The starting design was a helical minibinder of 92 residues, modelled against a largely helical face of an NAD(P)H-binding protein from an unclassified Arsenophonus.

Target sequence: MKNTLADISNNSITFNTIGGKSADLTGNLNIIKSAETLNMRRLLLVTSVGCGDSWKYLSSKAKALFGMSIRHKSMVECCLKTSSLDYTILQPGGLLNLPATGNHQRIQLPQIGLVIRQDITIELSNITENKLTYQQTYTVIDPNLSFNMK

Starting binder sequence: MDYDKLSIKELEKYFEEGDPKVFAPLIKKIKKMSPDEFFQVVKDNPDFSDDFKEILLYMFYAVTPEKTFKKALKKYKKVMKKQYKKFMKQLN

In silico complex, binder last:
């Protein structure tokens, strides 16, 4: 593989919306509007499990505590999907603050799982110039991580 | 269910049930509206929840040029007074 770094038009924008407030919502929306206005074609968005089609996997307690925040993120996803941008959306599982391993996997089916936060950063770099990921939404989990007795 | 065939009023029911599949149809409808049309929908539906009005305002912001949005929001601030105040705090 060789991503073409000579493609100067790559103005990829990535942002983390996990745990976001209303300020994060307006910021994410403004990034999308600005990208379209400035004709910056590529946008990478990180949201979370529970957005879009994965809403049904949330427990009633999770929906009560975080449902509106997750629905704001789903709204941002939909705004991006209706834009003219070459987007990719990553919906990571539960985030862990551990050293990167690179063992994460990008999958299209919603799935319960965990992933290392730094591995999401690595995945964003991997997909920036990968046209097969354009207009796609992925769950990102690490199959080697499991919910131990918690 | 084909949410693209539902009105904004009908979609509010499913929003209140927590179904995030309402968002794409709502964005599509709002994108086709003038500011006057958008705010008329809000005026015609005084029983929309504060949360739903908030989502509608953010969607309108997302699909509307900045100058047009600010002009419309100033003209119609009484229609969405709570949401206007909250939104303006986010911009400052």
């Amino acid at each position: 593989m060789k991503n073409t770094l000579a493609d100067i038009s790559n103005n990829s924008i990535t942002f983390n919306t996990i745990g976001g407030k209303s300020a994060d919502l307006t910021g994410n929306l403004n990034i999308i509007k600005s990208a379209e206005t400035l004709n910056m074609r590529r946008l990478l968005l990180v949201t979370s499990v529970g957005c879009g089609d994965s809403w049904k996997y949330l427990s009633s307690k999770a929906k009560a505590l975080f449902g509106m925040s997750i629905r704001h993120k789903s709204m941002v996803e939909c705004c991006l999907k209706t834009s003219s941008l070459d987007y990719t959306i990553l919906q990571p599982g539960g985030l862990l603050n551990l050293p990167a391993t690179g063992n994460h996997q990008r999958i299209q089916l919603p799935q319960i799982g965990l992933v290392i936060r730094q591995d999401i950063t690595i995945e964003l770099s991997n997909i920036t110039e990968n046209k097969l990921t354009y207009q796609q939404t992925y769950t990102v989990i690490d199959p080697n991580l499991s919910f131990n007795m918690k | 269910m084909d949410y693209d065939k539902l009105s904004i009023k009908e979609l509010e029911k499913y929003f209140e049930e927590g179904d995030p599949k309402v968002f794409a149809p709502l964005i599509k409808k709002i994108k086709k509206m003038s500011p006057d049309e958008f705010f008329q929908v809000v005026k015609d539906n005084p029983d929309f929840s504060d949360d739903f009005k908030e989502i509608l305002l953010y969607m309108f912001y997302a699909v509307t040029p900045e100058k047009t949005f600010k002009k419309a929001l100033k003209k119609y601030k009484k229609v969405m007074k709570k949401q206007y105040k909250k939104f303006m705090k986010q911009l400052n």

The binder's second helix laid F23 against the target's R71, S74, M75 and C78, and I27 against its C78, C79 and T82. From the fourth helix, Y58 reached the target's L25, T26, L29 and M75, while Y61 and A62 met its L29. At one edge, the binder's F15 rested on target M68 and R71, with G18 and P20 beside target W55. At the other, the binder's F87 and Q90 covered target S22, A23 and T26. Salt bridges joined binder K21 to target D53 and binder E66 to target K33.

All the structures here were generated by a model, and the effects on binding were predicted from those interfaces, not measured. Each mutant was made from, and compared with, the best design up to that point, which I call the template.

The first mutant swapped F to A at position 23 and I to Q at position 27, and predicted affinity fell. These neighbours on the binder's second helix had together covered the target from R71 to T82, including the nonpolar M75, C78 and C79. The mutant could not be placed on the target with confidence, so there were no new contacts to read. Removing a ring and putting an amide in place of a hydrocarbon probably left that patch poorly covered, though the two effects could not be separated.

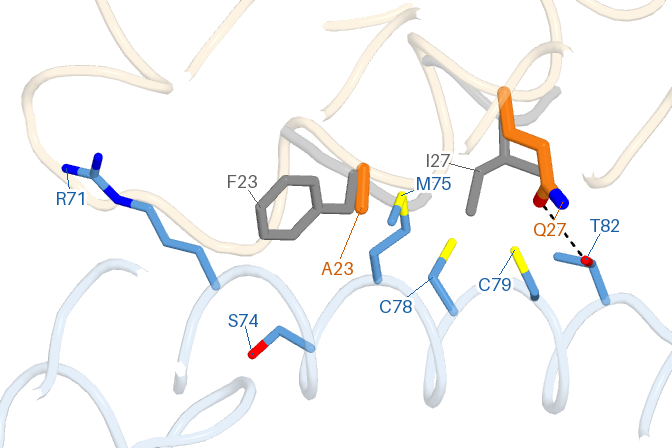
F to A at position 23 and I to Q at position 27 near target R71, M75, C78 and T82, with old side chains in gray, new ones in orange and target residues in blue. Only one of the repeated predictions is pictured each time, with dashes for its possible hydrogen bonds; only those that persist from model to model count as bonds in the text.

Swapping Q to N at position 90 left predicted affinity about level. The shorter amide, on the binder's last helix, still lay against the target's S22 and A23 and added a backbone hydrogen bond with its T26. At such an exposed edge, a new hydrogen bond may do little more than replace one to water. The template kept its glutamine.

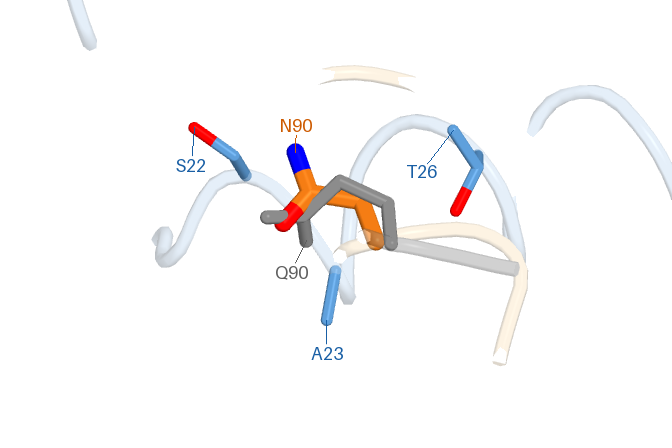
Q to N at position 90, with target S22, A23 and T26.

With K to E at position 9, predicted affinity hardly moved. Neither the lysine nor the glutamate, on the binder's first helix, made any lasting contact with the target, which would explain why even a charge reversal mattered so little. The swap was not kept.

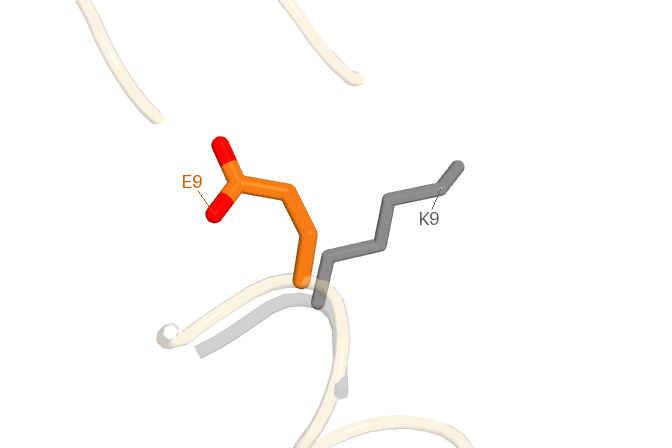
K to E at position 9, with no target residue near enough to be drawn.

The next mutant combined K to M at position 21, F to A at 23, A to N at 24 and F to I at 87. Predicted affinity fell steeply, and no reliable bound arrangement emerged. In the template, K21 had paired with the target's D53, A24 had grazed its C78, and F87 had leaned on its T26. Methionine cannot form a salt bridge, and the ring at 23 was again gone from target M75 and its neighbours. That made position 23 a suspect, but it had not been changed alone.

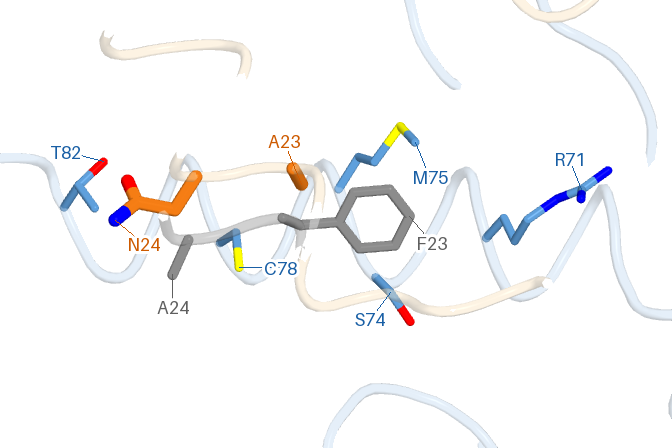
F to A at position 23 and A to N at position 24, with target R71, S74, M75, C78 and T82.

A single swap, Y to S at position 61, brought a large fall in predicted affinity. The tyrosine, on the binder's fourth helix, had lain against the target's L29 and hydrogen-bonded to its N30, with a backbone hydrogen bond to K33 as well. With serine, the model found no convincing way to dock the binder. Serine retains a hydroxyl but has neither the reach nor the nonpolar surface of tyrosine, so the ring was probably the important loss.

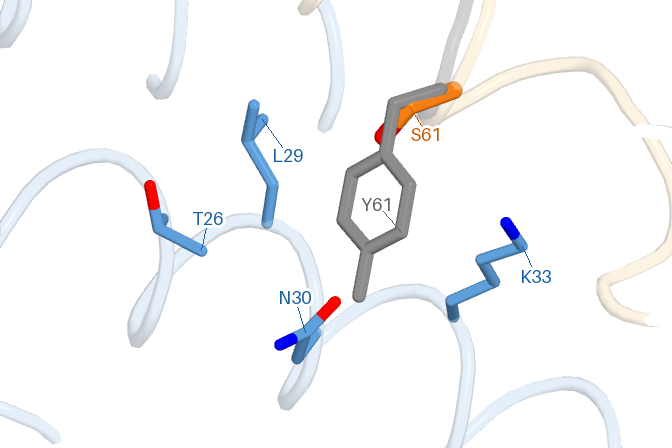
Y to S at position 61, with target T26, L29, N30 and K33.

Predicted affinity was essentially unchanged by F to M at position 15. The phenylalanine had rested on the target's M68 and R71, with a backbone hydrogen bond to R71, whereas methionine only brushed R71. Nearby, binder D19 came onto target W55 and binder P20 onto target S74, while G18 lost its hydrogen bond to target W55 and I55 left target M68. This edge seemed able to resettle, with gains offsetting losses. F15 stayed in the template.

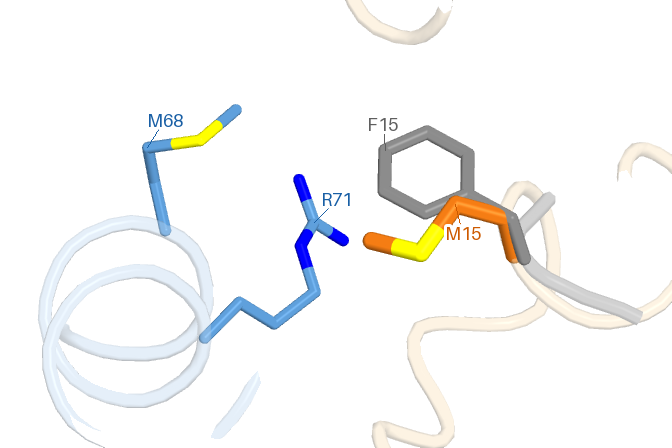
F to M at position 15, with target M68 and R71.

When the swap was I to L at position 27, predicted affinity rose sharply. Leucine met the same target residues as isoleucine, C78, C79 and T82, so the contacts alone did not explain the gain. Leucine branches one carbon farther from the backbone and is generally more comfortable in a helix, so it may have fitted the cysteines better or steadied the binder's second helix. This mutant became the template.

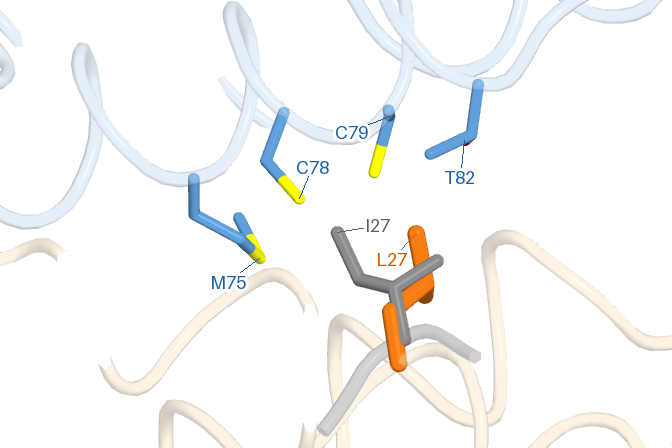
I to L at position 27, with target M75, C78, C79 and T82.

Changing G to I at position 18 made predicted affinity fall a long way. The glycine, in the loop between the binder's first two helices, had made a backbone hydrogen bond to the target's W55. Isoleucine lost that bond and pressed against target W55 and R71 instead. Glycine can adopt backbone angles that a branched residue cannot, so the added contact may have come at the price of a strained turn. The template kept glycine.

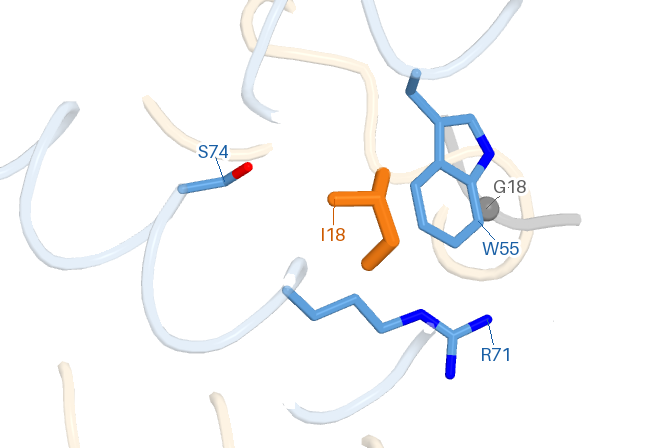
G to I at position 18, with target W55, R71 and S74.

For E to I at position 17 together with Y to L at position 61, predicted affinity fell. Position 17 only skimmed the target's W55 before and after. The visible change was at 61, where tyrosine in this template touched the target's T26, L29 and N30. Leucine retained T26 and the backbone hydrogen bond to K33, but let go of L29 and N30, and binder F87 also came off target T26. This suggested that leucine was a poor substitute for the ring, although the swap at 17 could have contributed.

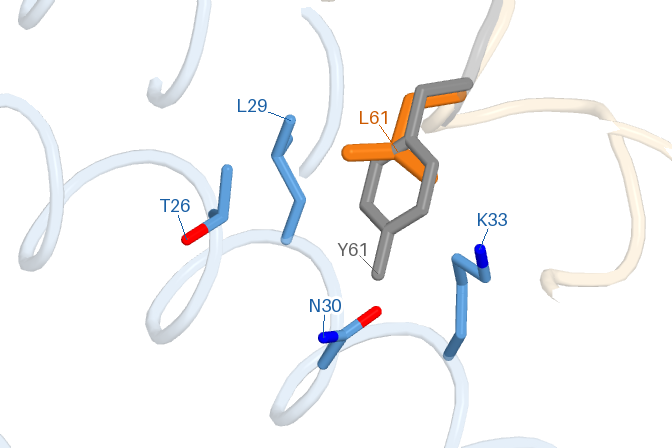
Y to L at position 61, with target T26, L29, N30 and K33.

The pairing of E to F at position 16 and P to D at position 65 produced a rise in predicted affinity. Position 16, on the binder's first helix, kept its backbone hydrogen bond to the target's R71, and position 65, in a loop, stayed clear of the target. Binder E17 gained a backbone hydrogen bond to target W55, while L27 slipped off target T82. Neither new side chain made an evident contact, so the benefit may have been indirect, and it could not be assigned to either one. Both swaps went into the template.

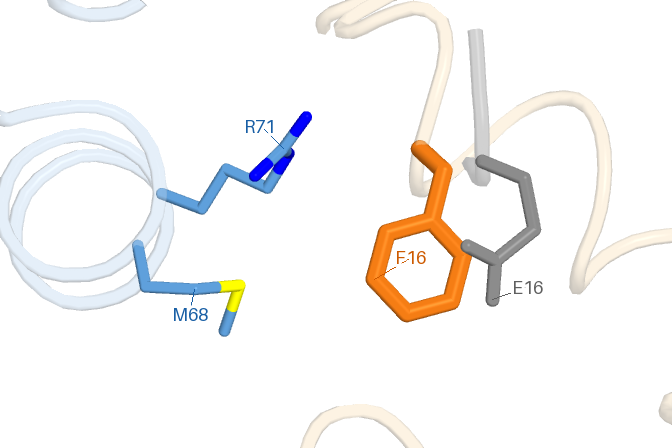
E to F at position 16, with target M68 and R71.

Another mutant carried F to S at position 15, L to R at 27, E to A at 54 and F to S at 87. Predicted affinity fell heavily, and its placement on the target was uncertain. The swaps removed the rings lying on the target's M68, R71 and T26, and shortened the side chain that had touched its H72. They also put a charge where leucine had covered target C78 and C79, a surface ill suited to solvating it. Any or all of these could have been responsible.

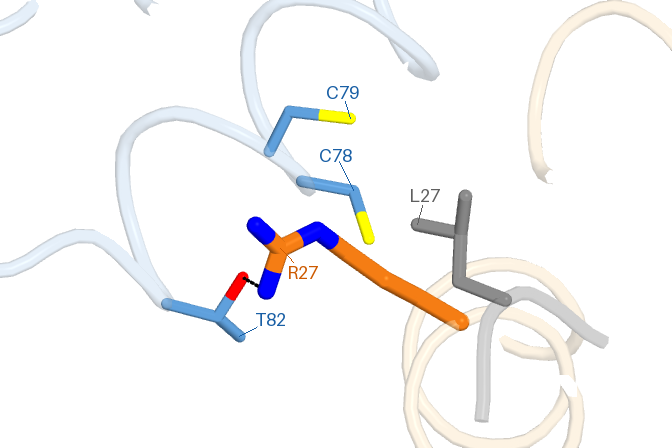
L to R at position 27, with target C78, C79 and T82.

With F to W at position 15, predicted affinity fell. Tryptophan preserved the packing against the target's M68 and R71 and the backbone hydrogen bond to R71, so the contacts offered no explanation. Since the flexible methionine had been tolerated in an earlier template, the larger, rigid indole may simply have been harder to accommodate.

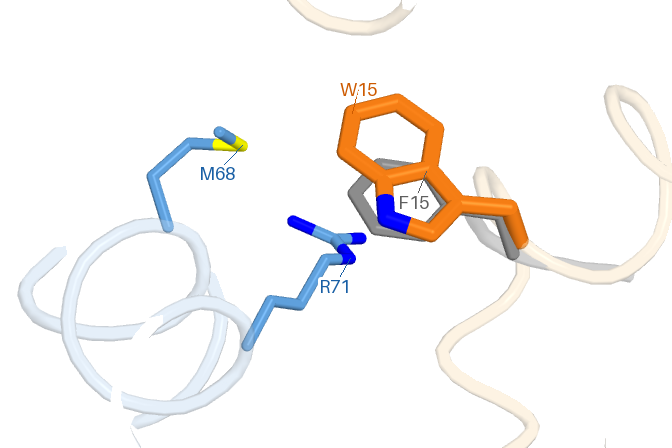
F to W at position 15, with target M68 and R71.

Swapping F to E at position 15, G to L at 18, E to Q at 54 and Y to N at 58 sent predicted affinity down steeply. No trustworthy complex was obtained. In the template, F15 had covered the target's M68 and R71, G18 had just reached its W55, E54 had met its H72, and Y58 had lain on its L25 and T26. Polar side chains now replaced both rings, and the loop again lost its glycine. That loss had been costly with isoleucine, so the result said little about Y58 by itself.

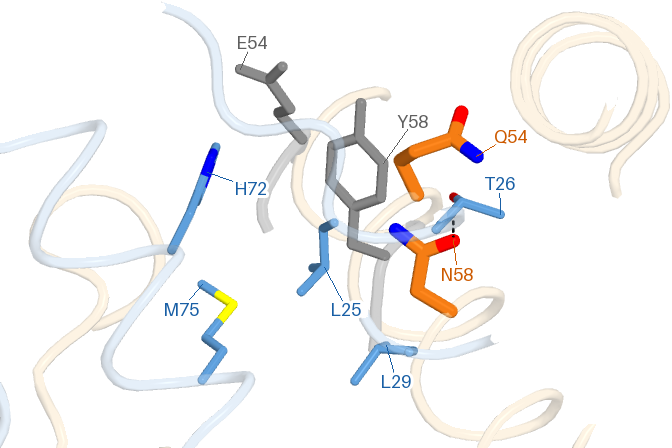
Y to N at position 58 and E to Q at position 54, with target L25, T26, L29, H72 and M75.

After A to D at position 62, predicted affinity fell sharply. The alanine, on the binder's fourth helix, had tucked its methyl group against the target's L29. Aspartate left L29 and met target C79 instead. A carboxylate between leucine and cysteine would give up water with little in return, so both its charge and its extra bulk probably counted against it. Alanine was retained.

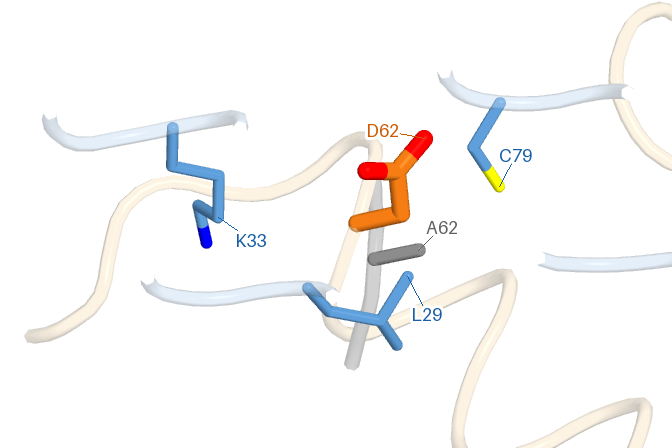
A to D at position 62, with target L29, K33 and C79.

The following mutant had Y to F at position 61, M to F at 80, F to W at 87 and Q to N at 90, and predicted affinity rose. F61 still covered the target's T26, L29 and N30 and kept the backbone hydrogen bond to K33, so the lost hydroxyl bond to N30 appeared dispensable. W87 stayed on target T26, and position 80 remained out of contact. N90 moved off target T26 to hydrogen-bond with S22 and rest against A23.

Elsewhere, binder Y58 gained target M75 and binder K86 reached target S22, while L27 lost target C78. Closer packing around the target helix bearing S22 and T26 was a plausible cause, but no single swap could be credited, and N90 alone had earlier been neutral. All four were carried into the template.

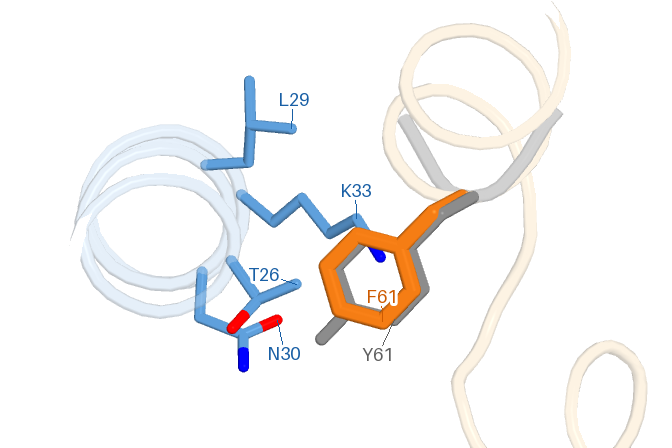
Y to F at position 61, with target T26, L29, N30 and K33.

Exchanging F to W at position 23 held predicted affinity roughly steady. The indole covered the same target residues, R71, S74, M75 and C78. Binder L27 regained target C78, while binder I55 lost target M75. This site apparently had room for a larger ring but offered no net reward for it, and the template kept phenylalanine.

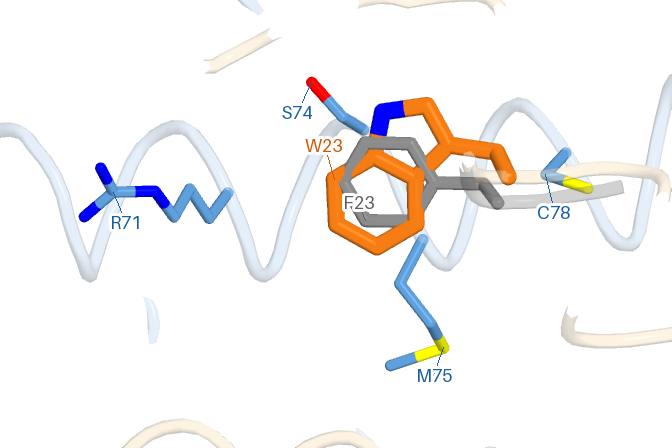
F to W at position 23, with target R71, S74, M75 and C78.

With F to E at position 15 and F to T at position 61, there was a large fall in predicted affinity. The model could not settle on a bound position. One ring had been taken from the target's M68 and R71, and the other from its T26, L29 and N30. The result echoed serine at 61, though the glutamate at 15 may have shared the blame.

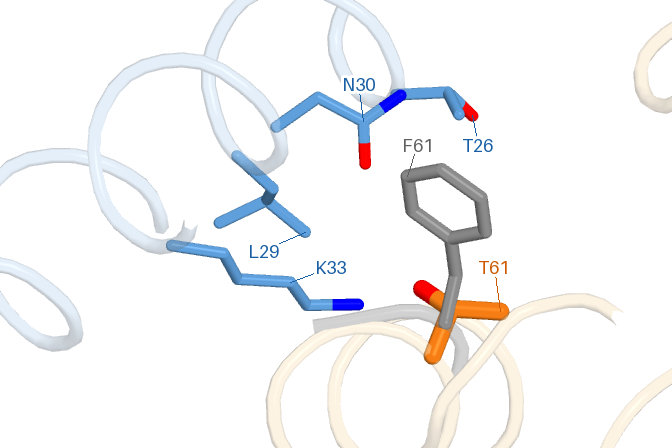
F to T at position 61, with target T26, L29, N30 and K33.

The best design overall was therefore the template carrying F16, L27, F61, D65, F80, W87 and N90. Its predicted affinity was far above that of the starting design, and its interface was modelled with confidence.

Final binder sequence: MDYDKLSIKELEKYFFEGDPKVFAPLLKKIKKMSPDEFFQVVKDNPDFSDDFKEILLYMFFAVTDEKTFKKALKKYKKVFKKQYKKWMKNLN

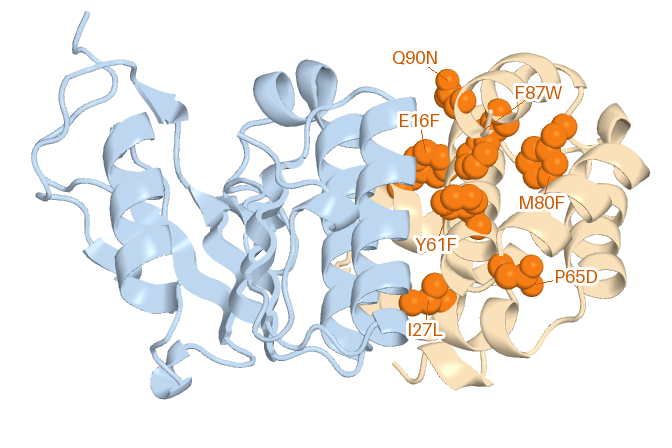
The whole final complex, with the target in pale blue, the binder in pale orange and the side chains that differ from the start as orange spheres.

Taken together, the predictions favored nonpolar cover over the target's T26, L29, M75, C78 and C79. The clearest preferences in the binder were leucine at 27, beside the target's cysteines, and an aromatic ring at 61, across its T26, L29 and N30, with no apparent need for a hydroxyl. Position 23 took either phenylalanine or tryptophan over target M75, and position 62 did far better with alanine than aspartate against target L29. Binder I55, Y58 and M59 completed this core, though none was tested alone.

At the edges, the predictions favored glycine at binder position 18 and phenylalanine or methionine at 15, near target R71. Binder W87 and N90 suited the target's S22 to T26 stretch as part of a group, and F16, D65 and F80 likewise had support only in combination. The things to avoid were charge in the nonpolar core, small or polar replacements for the interface rings, tryptophan at 15 and a bulky side chain in the glycine loop.